A minibinder for a CdiI immunity protein, mutant by mutant

The target is a CdiI immunity protein domain-containing protein from Pseudonocardiaceae, and the sequence used here may be just one domain of it. Its site combines helical surface with neighbouring loops.

Target sequence: MTIEHRAELNSVIYGLFRAPSLEREVAASMVEAMIAREYFLDGPQAYSQAIAQALNQADPVTADLQPPYNEADVRAFLALVHEELEKTRPWAP

The starting binder has 92 residues: PIRKLFEEIAKFFEEEAEKNKEEKEQALALIKILKRLIKIILKAKAEGDEAELKESVKDLKGIIAYLSDLLGVPDKTKNKLLDDVQNTVFNN

In silico complex, binder last:
């Protein structure tokens, strides 16, 4: 995993340790938290960049954190999060 | 002083997790990750690996913020922990 944007990606993964499912409703709820900066320190641009970068590389996103979902399911969920987050553009600074 | 601060932070979140039975399982999983990050930070600082140190401290701050909101820790306490980590690792 690249060092750049690792912290932002990890923050998204933290939310998966008790997620009830990896469906779009959960992704949308996570996006609402990102916009509100609840659970998430940075702005939505940072998380959008981190997720896009993670999906463009082969390195596993779950290797060090080991959420209770397999890698393929987590990557599909990240794509849903990214899609829902992009719908909220433009973002305030 | 770094090691002592980090041990105090881990203990603080363990105690807060025990108070919140609903979120305890998720909090304990995240505290395990927090303790691993602490070891990574101490190693990176000892080795002078500045790139790893900066990213690992960002990771630690991210998990502190997540745990704080998960466990209902007041924002004033959350922000003090974040500042203490940043200052203790990078400033003296």
């Amino acid at each position: 995993m690249t060092i750049e944007h690792r912290a932002e990606l990890n923050s998204v993964i933290y939310g998966l340790f008790r997620a009830p499912s990896l469906e779009r409703e959960v992704a949308a709820s996570m996006v609402e938290a990102m916009i509100a900066r609840e659970y998430f320190l940075d702005g939505p641009q940072a998380y959008s960049q981190a997720i896009a970068q993670a999906l463009n590389q082969a390195d596993p996103v779950t290797a060090d954190l080991q959420p209770p979902y397999n890698e393929a399911d987590v990557r599909a969920f990240l794509a849903l999060v990214h899609e829902e987050l992009e719908k909220t553009r433009p973002w305030a600074p | 002083p770094i090691r002592k601060l980090f041990e105090e932070i881990a203990k603080f979140f363990e105690e807060e997790a025990e108070k919140n039975k609903e979120e305890k399982e998720q909090a304990l999983a995240l505290i395990k990750i927090l303790k691993r990050l602490i070891k990574i930070i101490l190693k990176a600082k000892a080795e002078g690996d500045e790139a790893e140190l900066k990213e690992s401290v960002k990771d630690l701050k991210g998990i502190i913020a997540y745990l704080s909101d998960l466990l209902g820790v007041p924002d004033k306490t959350k922000n003090k922990l974040l500042d203490d980590v940043q200052n203790t690792v990078f400033n003296n």

On the target, helices present R6, A7, E8, N10, S11, Y14, G15, F17 and R18, while loops add residues including I3, E38, Y39, L41, D42, D64 and L65. The starting binder meets them with helices 2 and 3. Every structure and outcome here is computed, and none comes from a binding measurement. Each mutant is made from the running best, initially the starting binder, and compared with it.

Mutant 1. A51L and D59L place leucines on binder helix 3. A51 only grazes target I3, whereas D59 forms a salt bridge with target R6 and hydrogen bonds to N10 and the A7 backbone. Predicted affinity falls sharply, and the pair is dropped. No reliable pose emerges. Leucine cannot make aspartate's polar contacts, a plausible cause, although the two mutations are not separated.

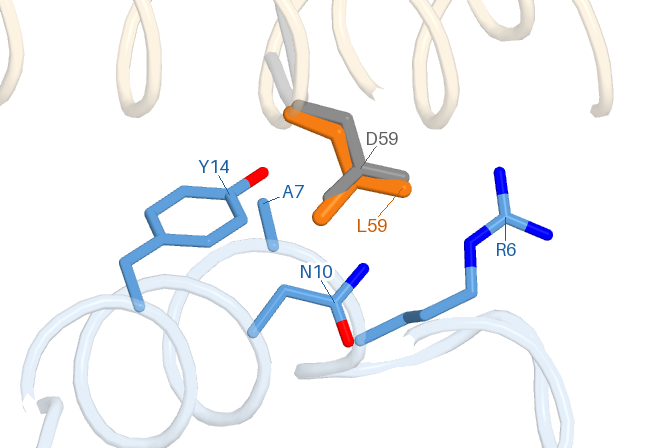
Binder D59L overlaid on the earlier pose, with the old side chain gray, the new one orange, and target R6, A7, N10 and Y14 blue. These views use one predicted model apiece and draw its polar contacts as dashes; some don't hold up in repeat predictions, and the text doesn't count them.

Mutant 2. N92S changes the binder's last residue, a loop position with no lasting target contact. Predicted binding is about the same, so the running best stands. Serine makes no steady contact either, as might be expected of a chain end away from the site.

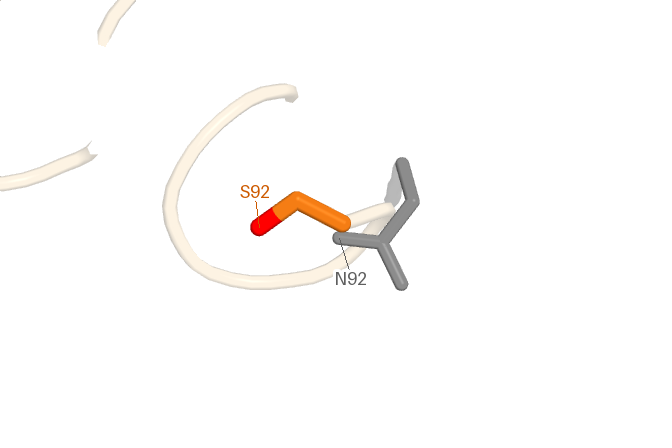
Binder N92S, with no target residue near enough to draw.

Mutant 3. Q26R replaces a helix 2 glutamine that hydrogen bonds to the backbone of target Y14 and rests against R18. The mutation is predicted to impair binding severely and is discarded. The complex cannot be modelled with confidence, but a long, positive side chain probably sits poorly beside the target's own positive R18.

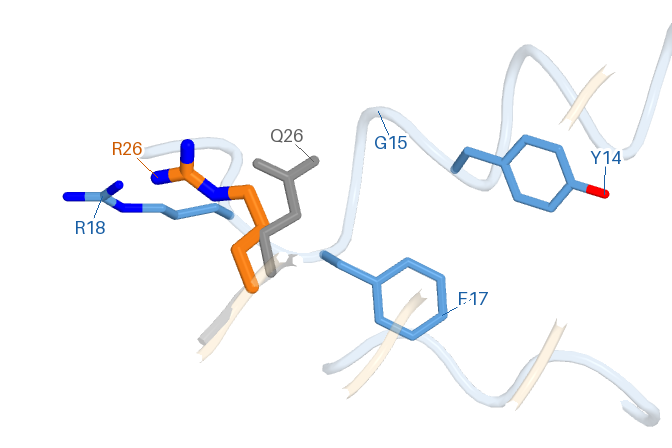
Binder Q26R overlaid on the earlier pose, near target Y14, F17 and R18.

Mutant 4. Y66I exchanges the helix 3 tyrosine lying against target Y14 and Y39 for isoleucine. A large predicted loss follows, and tyrosine stays. The binder's placement becomes uncertain. A short, branched side chain likely cannot cover both target tyrosines as a broad aromatic ring does.

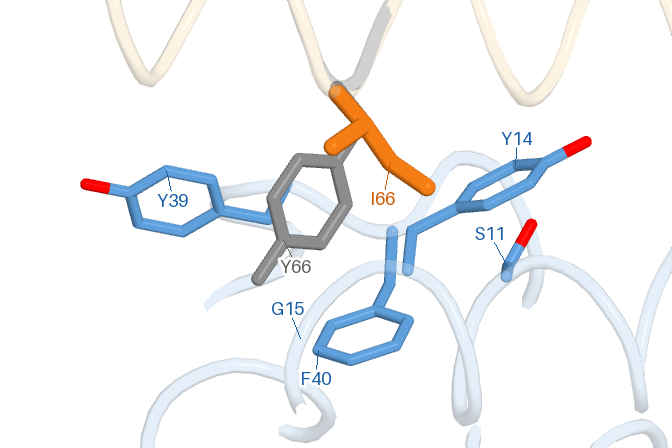
Binder Y66I overlaid on the earlier pose, near target Y14, G15 and Y39.

Mutant 5. Q26P and G62E alter both contacting helices. Binder Q26 touches target Y14 and R18, while G62 just brushes target S11 and Y14. Predicted affinity falls steeply, and the running best is unchanged. There is no trustworthy pose to inspect. Glutamate may crowd the space that glycine leaves open, but this pair alone cannot assign the loss to either mutation.

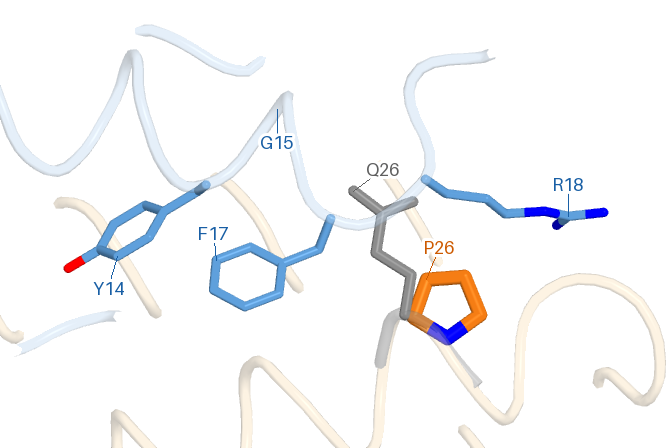
Binder Q26P overlaid on the earlier pose, near target Y14, F17 and R18.

Mutant 6. D59T alone changes the binder aspartate that engages target R6, A7 and N10. The predicted loss is large, so aspartate remains. No convincing complex forms in the model. Threonine can hydrogen bond too, which suggests that this position needs aspartate's particular shape or charge as well as its polarity.

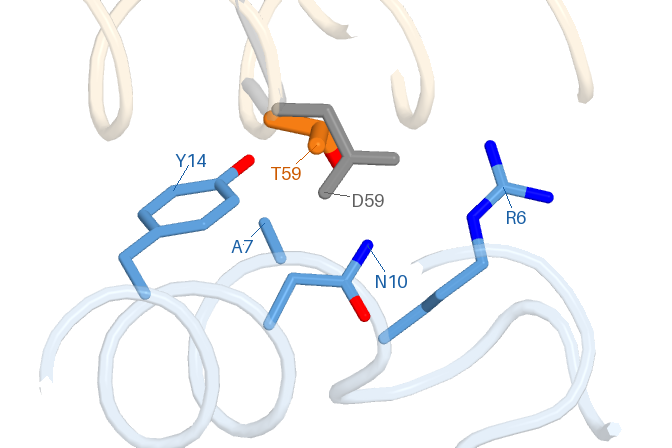
Binder D59T overlaid on the earlier pose, near target R6, A7, N10 and Y14.

Mutant 7. E23H and E52D replace binder glutamates that form salt bridges with target R18 and R6, respectively. Predicted affinity holds roughly level, and neither is kept. Binder H23 has no steady partner, D52 scarcely reaches target I3 and R6, and binder E22 loses its backbone hydrogen bond to target R18. These salt bridges seem dispensable, perhaps because water competes well for the charges.

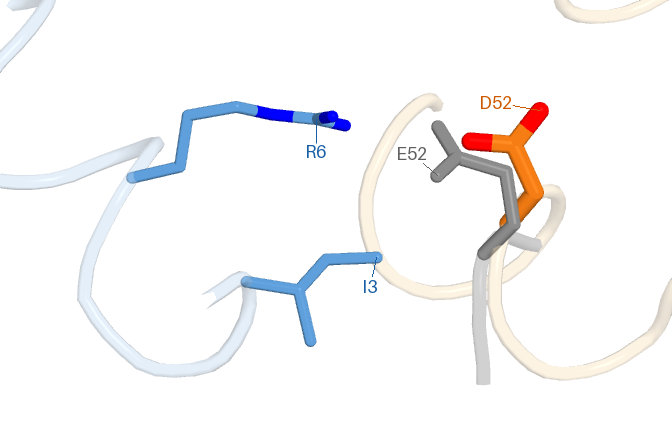
Binder E52D beside target I3 and R6.

Mutant 8. E22V comes with K61D. Binder E22 makes a backbone hydrogen bond to target R18, and K61, on helix 3, lightly touches target L41. Together they are predicted to impair binding greatly and are set aside. The pose is unresolved, and the old contacts explain little. One possibility is that losing the lysine's positive charge is costly against this acidic target.

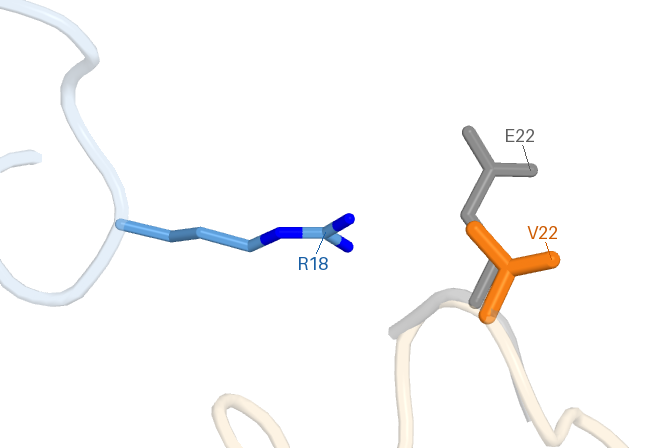
Binder E22V overlaid on the earlier pose, beside target R18.

Mutant 9. I63L reshapes a helix 3 side chain that leans on target Y14, and T88V changes a helix 4 residue with no regular target contact. Predicted affinity rises greatly, and both enter the running best. Binder L63 still meets Y14, while V88 stays off the interface. Binder D59 gains a hydrogen bond to target Y14 and packing against N10 but loses its salt bridge to R6. Binder Q26 trades its bond to the Y14 backbone for contact with target F17, and E22 loses its backbone bond to R18. Leucine may seat the helix better around Y14, though valine could contribute through the binder's fold.

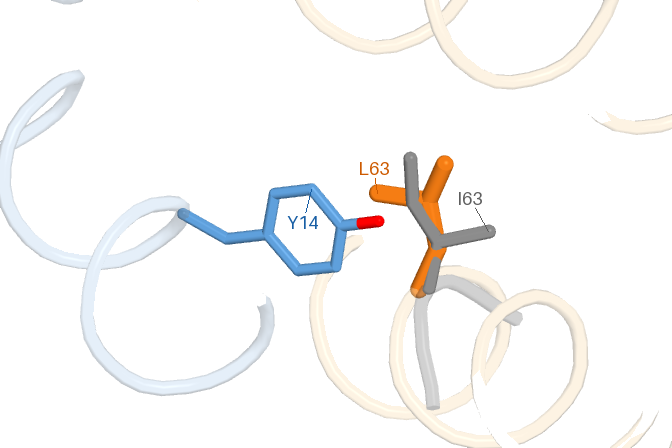
Binder I63L beside target Y14.

Mutant 10. L30R puts arginine in place of the helix 2 leucine that nestles against target Y14 and F17. The result is a large predicted loss, and leucine is retained. The model offers no dependable pose. Pushing a charge into this aromatic patch probably costs both hydrophobic packing and the arginine's contact with water.

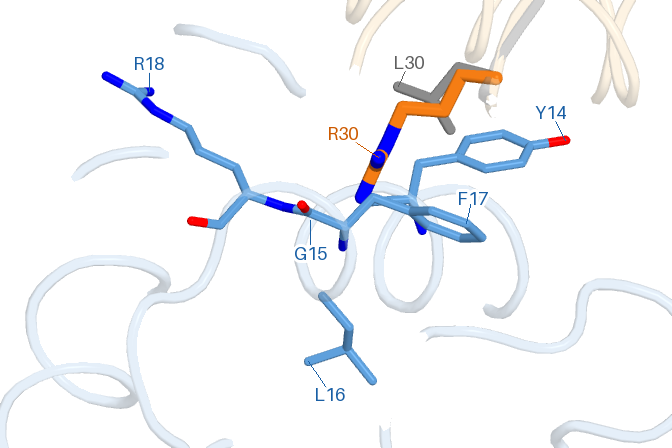
Binder L30R overlaid on the earlier pose, near target Y14, F17 and R18.

Mutant 11. D69H changes a helix 3 aspartate that lies against target Y39 and hydrogen bonds to its backbone. It is predicted to improve binding and joins the running best. Histidine keeps the packing without that bond, and binder K58 gains a salt bridge to target D42, while Q26 slips off target F17. A largely neutral ring may suit Y39 and its acidic neighbour E38 better than a carboxylate does.

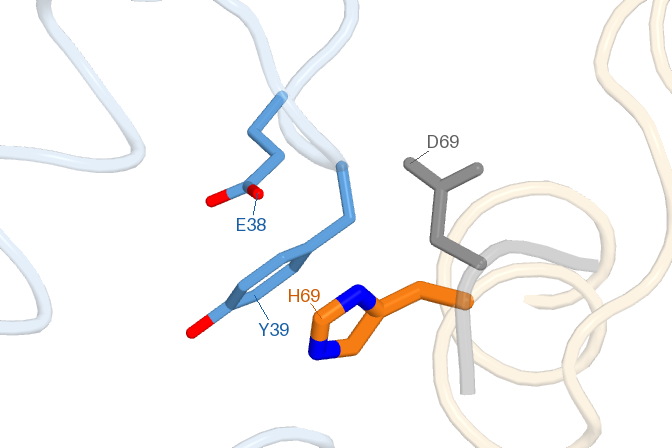
Binder D69H beside target E38 and Y39.

Mutant 12. E52K reverses the binder charge paired with target R6, and G62M adds a side chain where glycine skims target S11, Y14 and L41. Predicted affinity falls, so neither is adopted. Binder K52 finds no stable partner. M62 presses against target A7, E8, S11 and L41, while binder E55 loses its packing on target I3 and R6. Methionine may wedge the surfaces apart, or lysine may repel R6. Added contacts do not guarantee a better fit.

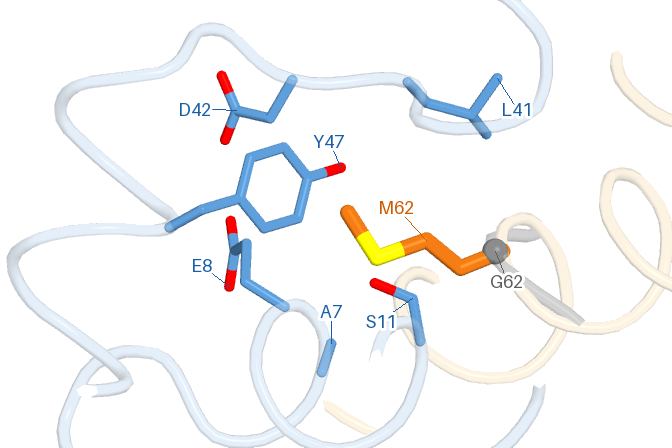
Binder G62M among target A7, E8, S11 and L41.

Mutant 13. H69S swaps the binder histidine resting on target Y39 for serine. This brings a predicted loss, and histidine stays. Serine touches Y39 and restores the hydrogen bond to its backbone, but binder K58 loses its bridge to target D42 and its packing on E8, and binder E23 no longer lies against target R18. Aspartate and serine both make the backbone bond and both trail histidine, so the ring appears to be worth more.

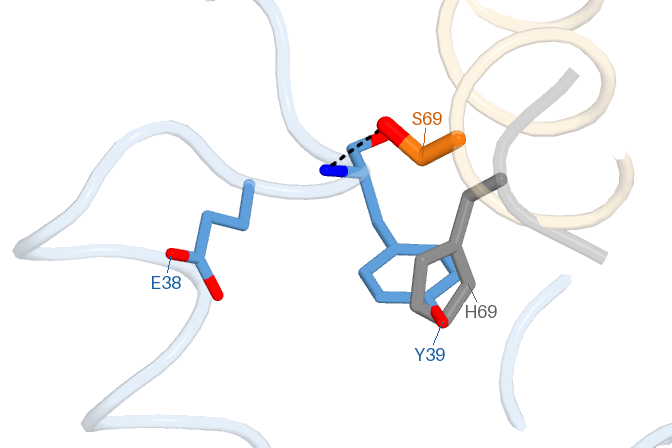
Binder H69S beside target E38 and Y39.

Mutant 14. Q26P is paired with I38M, both on helix 2. Binder Q26 now rests only on target R18, and I38 has no persistent target contact. The pair gives a predicted gain and is carried forward. P26 lies against target F17 and R18, while M38 remains off the interface. Proline often disrupts helices, but it may be tolerated this early in one, where its ring offers a compact nonpolar surface. Methionine's share is unknown. The result also points toward G62E as the trouble in mutant 5, although the background differs.

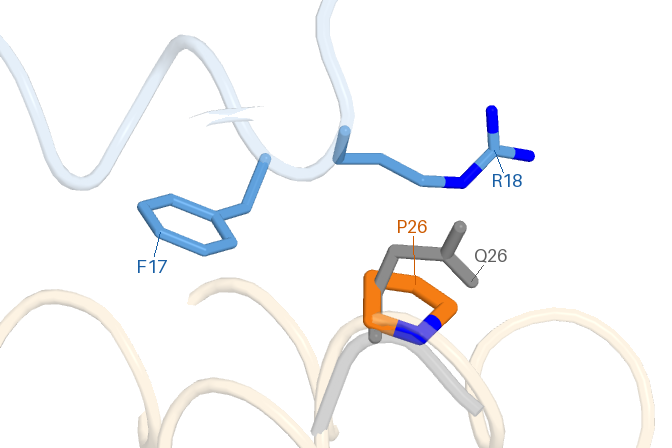
Binder Q26P beside target F17 and R18.

Mutant 15. K61T replaces the helix 3 lysine that makes only glancing contact with target L41. Predicted affinity falls a long way, and the running best keeps lysine. No clear pose results, and so slight a contact does not explain the loss. As in mutant 8, a positive, helix-friendly residue gives way to a poorer helix former, so charge or helix stability may be involved.

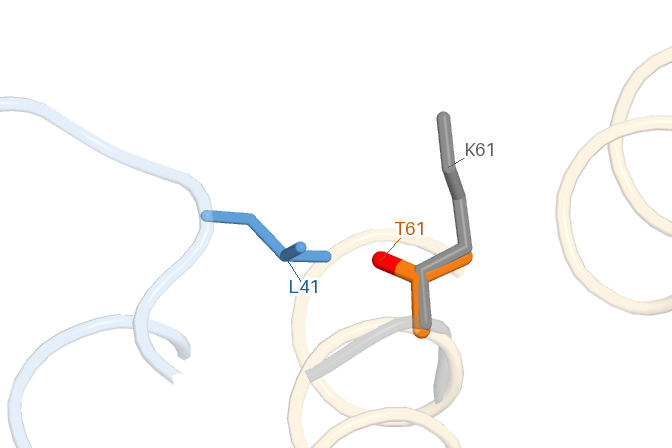
Binder K61T overlaid on the earlier pose, beside target L41.

Mutant 16. A65S adds a hydroxyl to the binder alanine against target L41, and Y66F removes one from the tyrosine against target Y14, G15 and Y39. Predicted binding is essentially unchanged, and the pair is not taken up. Both positions keep their packing, and S65 adds a hydrogen bond to the target Y39 backbone. Unless the mutations offset each other, the ring at binder position 66 seems to matter more than its hydroxyl.

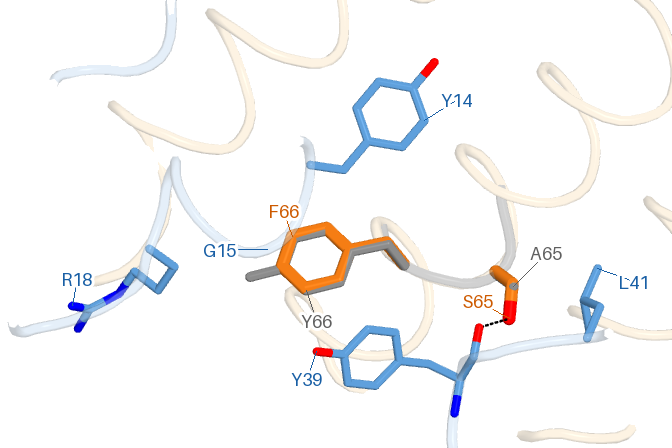
Binder Y66F and A65S with target Y14, G15, Y39 and L41.

Mutant 17. D59Q and Y66W enlarge two helix 3 residues. Binder D59 contacts target A7 and hydrogen bonds to N10 and Y14, while Y66 covers target Y14, G15 and Y39. The pair is predicted to impair binding heavily and is rejected. Q59 keeps similar partners, and W66 spreads onto target S11 and F40, but binder E52 and E55 lose polar contacts with target R6. The extra bulk may displace the helix, with either mutation potentially responsible.

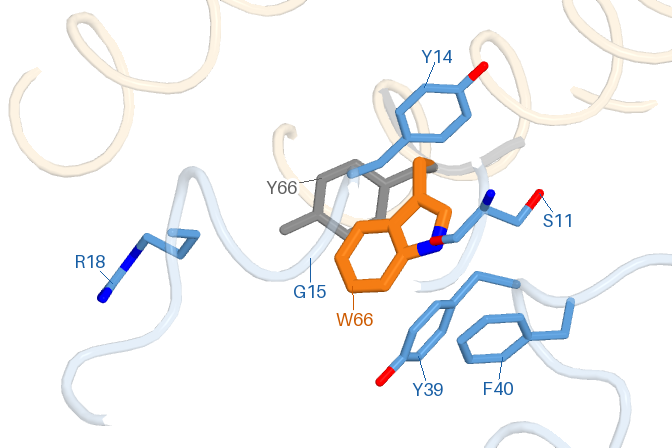
Binder Y66W among target S11, Y14, Y39 and F40.

Mutant 18. E55M changes a helix 3 glutamate that touches target I3 and R6, hydrogen bonds to the R6 and A7 backbone, and sits near the like-charged E8. Predicted affinity hardly moves, so glutamate is kept. Methionine lies along target I3, E4, R6 and A7. Broader packing and relief from repulsion may balance the lost hydrogen bonds.

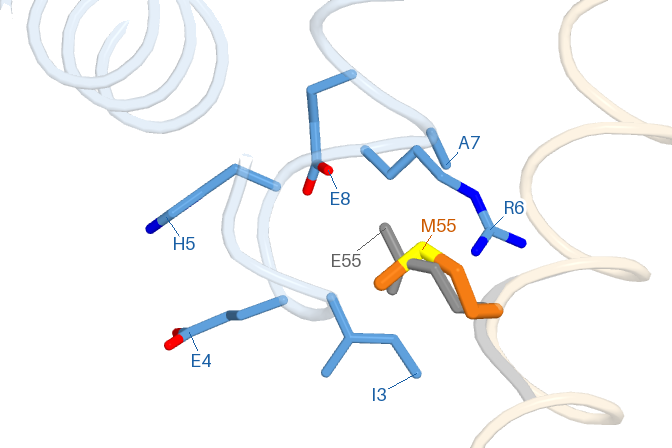
Binder E55M with target I3, E4, R6, A7 and E8.

The best design overall is mutant 14, which carries Q26P, I38M, I63L, D69H and T88V. It shows a large predicted gain over the start, and its interface is modelled with confidence.

Final sequence: PIRKLFEEIAKFFEEEAEKNKEEKEPALALIKILKRLMKIILKAKAEGDEAELKESVKDLKGLIAYLSHLLGVPDKTKNKLLDDVQNVVFNN

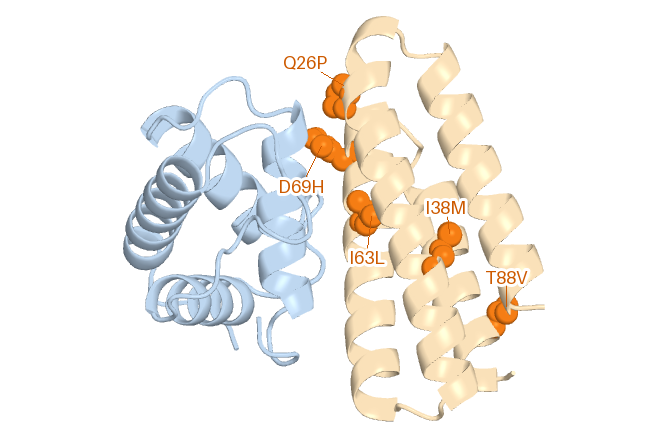
The final complex, with the target pale blue, the binder pale orange, and side chains that differ from the start as orange spheres.

The predictions favor a binder that covers the target's aromatic residues with well-fitted nonpolar side chains. On helix 2, binder P26, A29, L30 and I33 gather around target F17, with L30 also reaching Y14. On helix 3, L63 meets target Y14, a tyrosine or phenylalanine at 66 spans Y14 and Y39, and histidine at 69 rests on Y39 and, in the final model, hydrogen bonds to target E38. The support for P26 and L63 comes from paired mutations only.

Among the binder's polar positions, the predictions favor aspartate at 59, facing target N10 and Y14, and lysine at 61 despite its slight contact. Positions 23, 52 and 55 accept at least some substitutions, and 65 accommodates alanine or serine. The changes to avoid are arginine at 26 or 30, threonine at 59 or 61, and isoleucine at 66. Less certainly, since each comes with a second mutation, the predictions also disfavor a large side chain in place of G62, lysine at 52, leucine or glutamine at 59, and tryptophan at 66.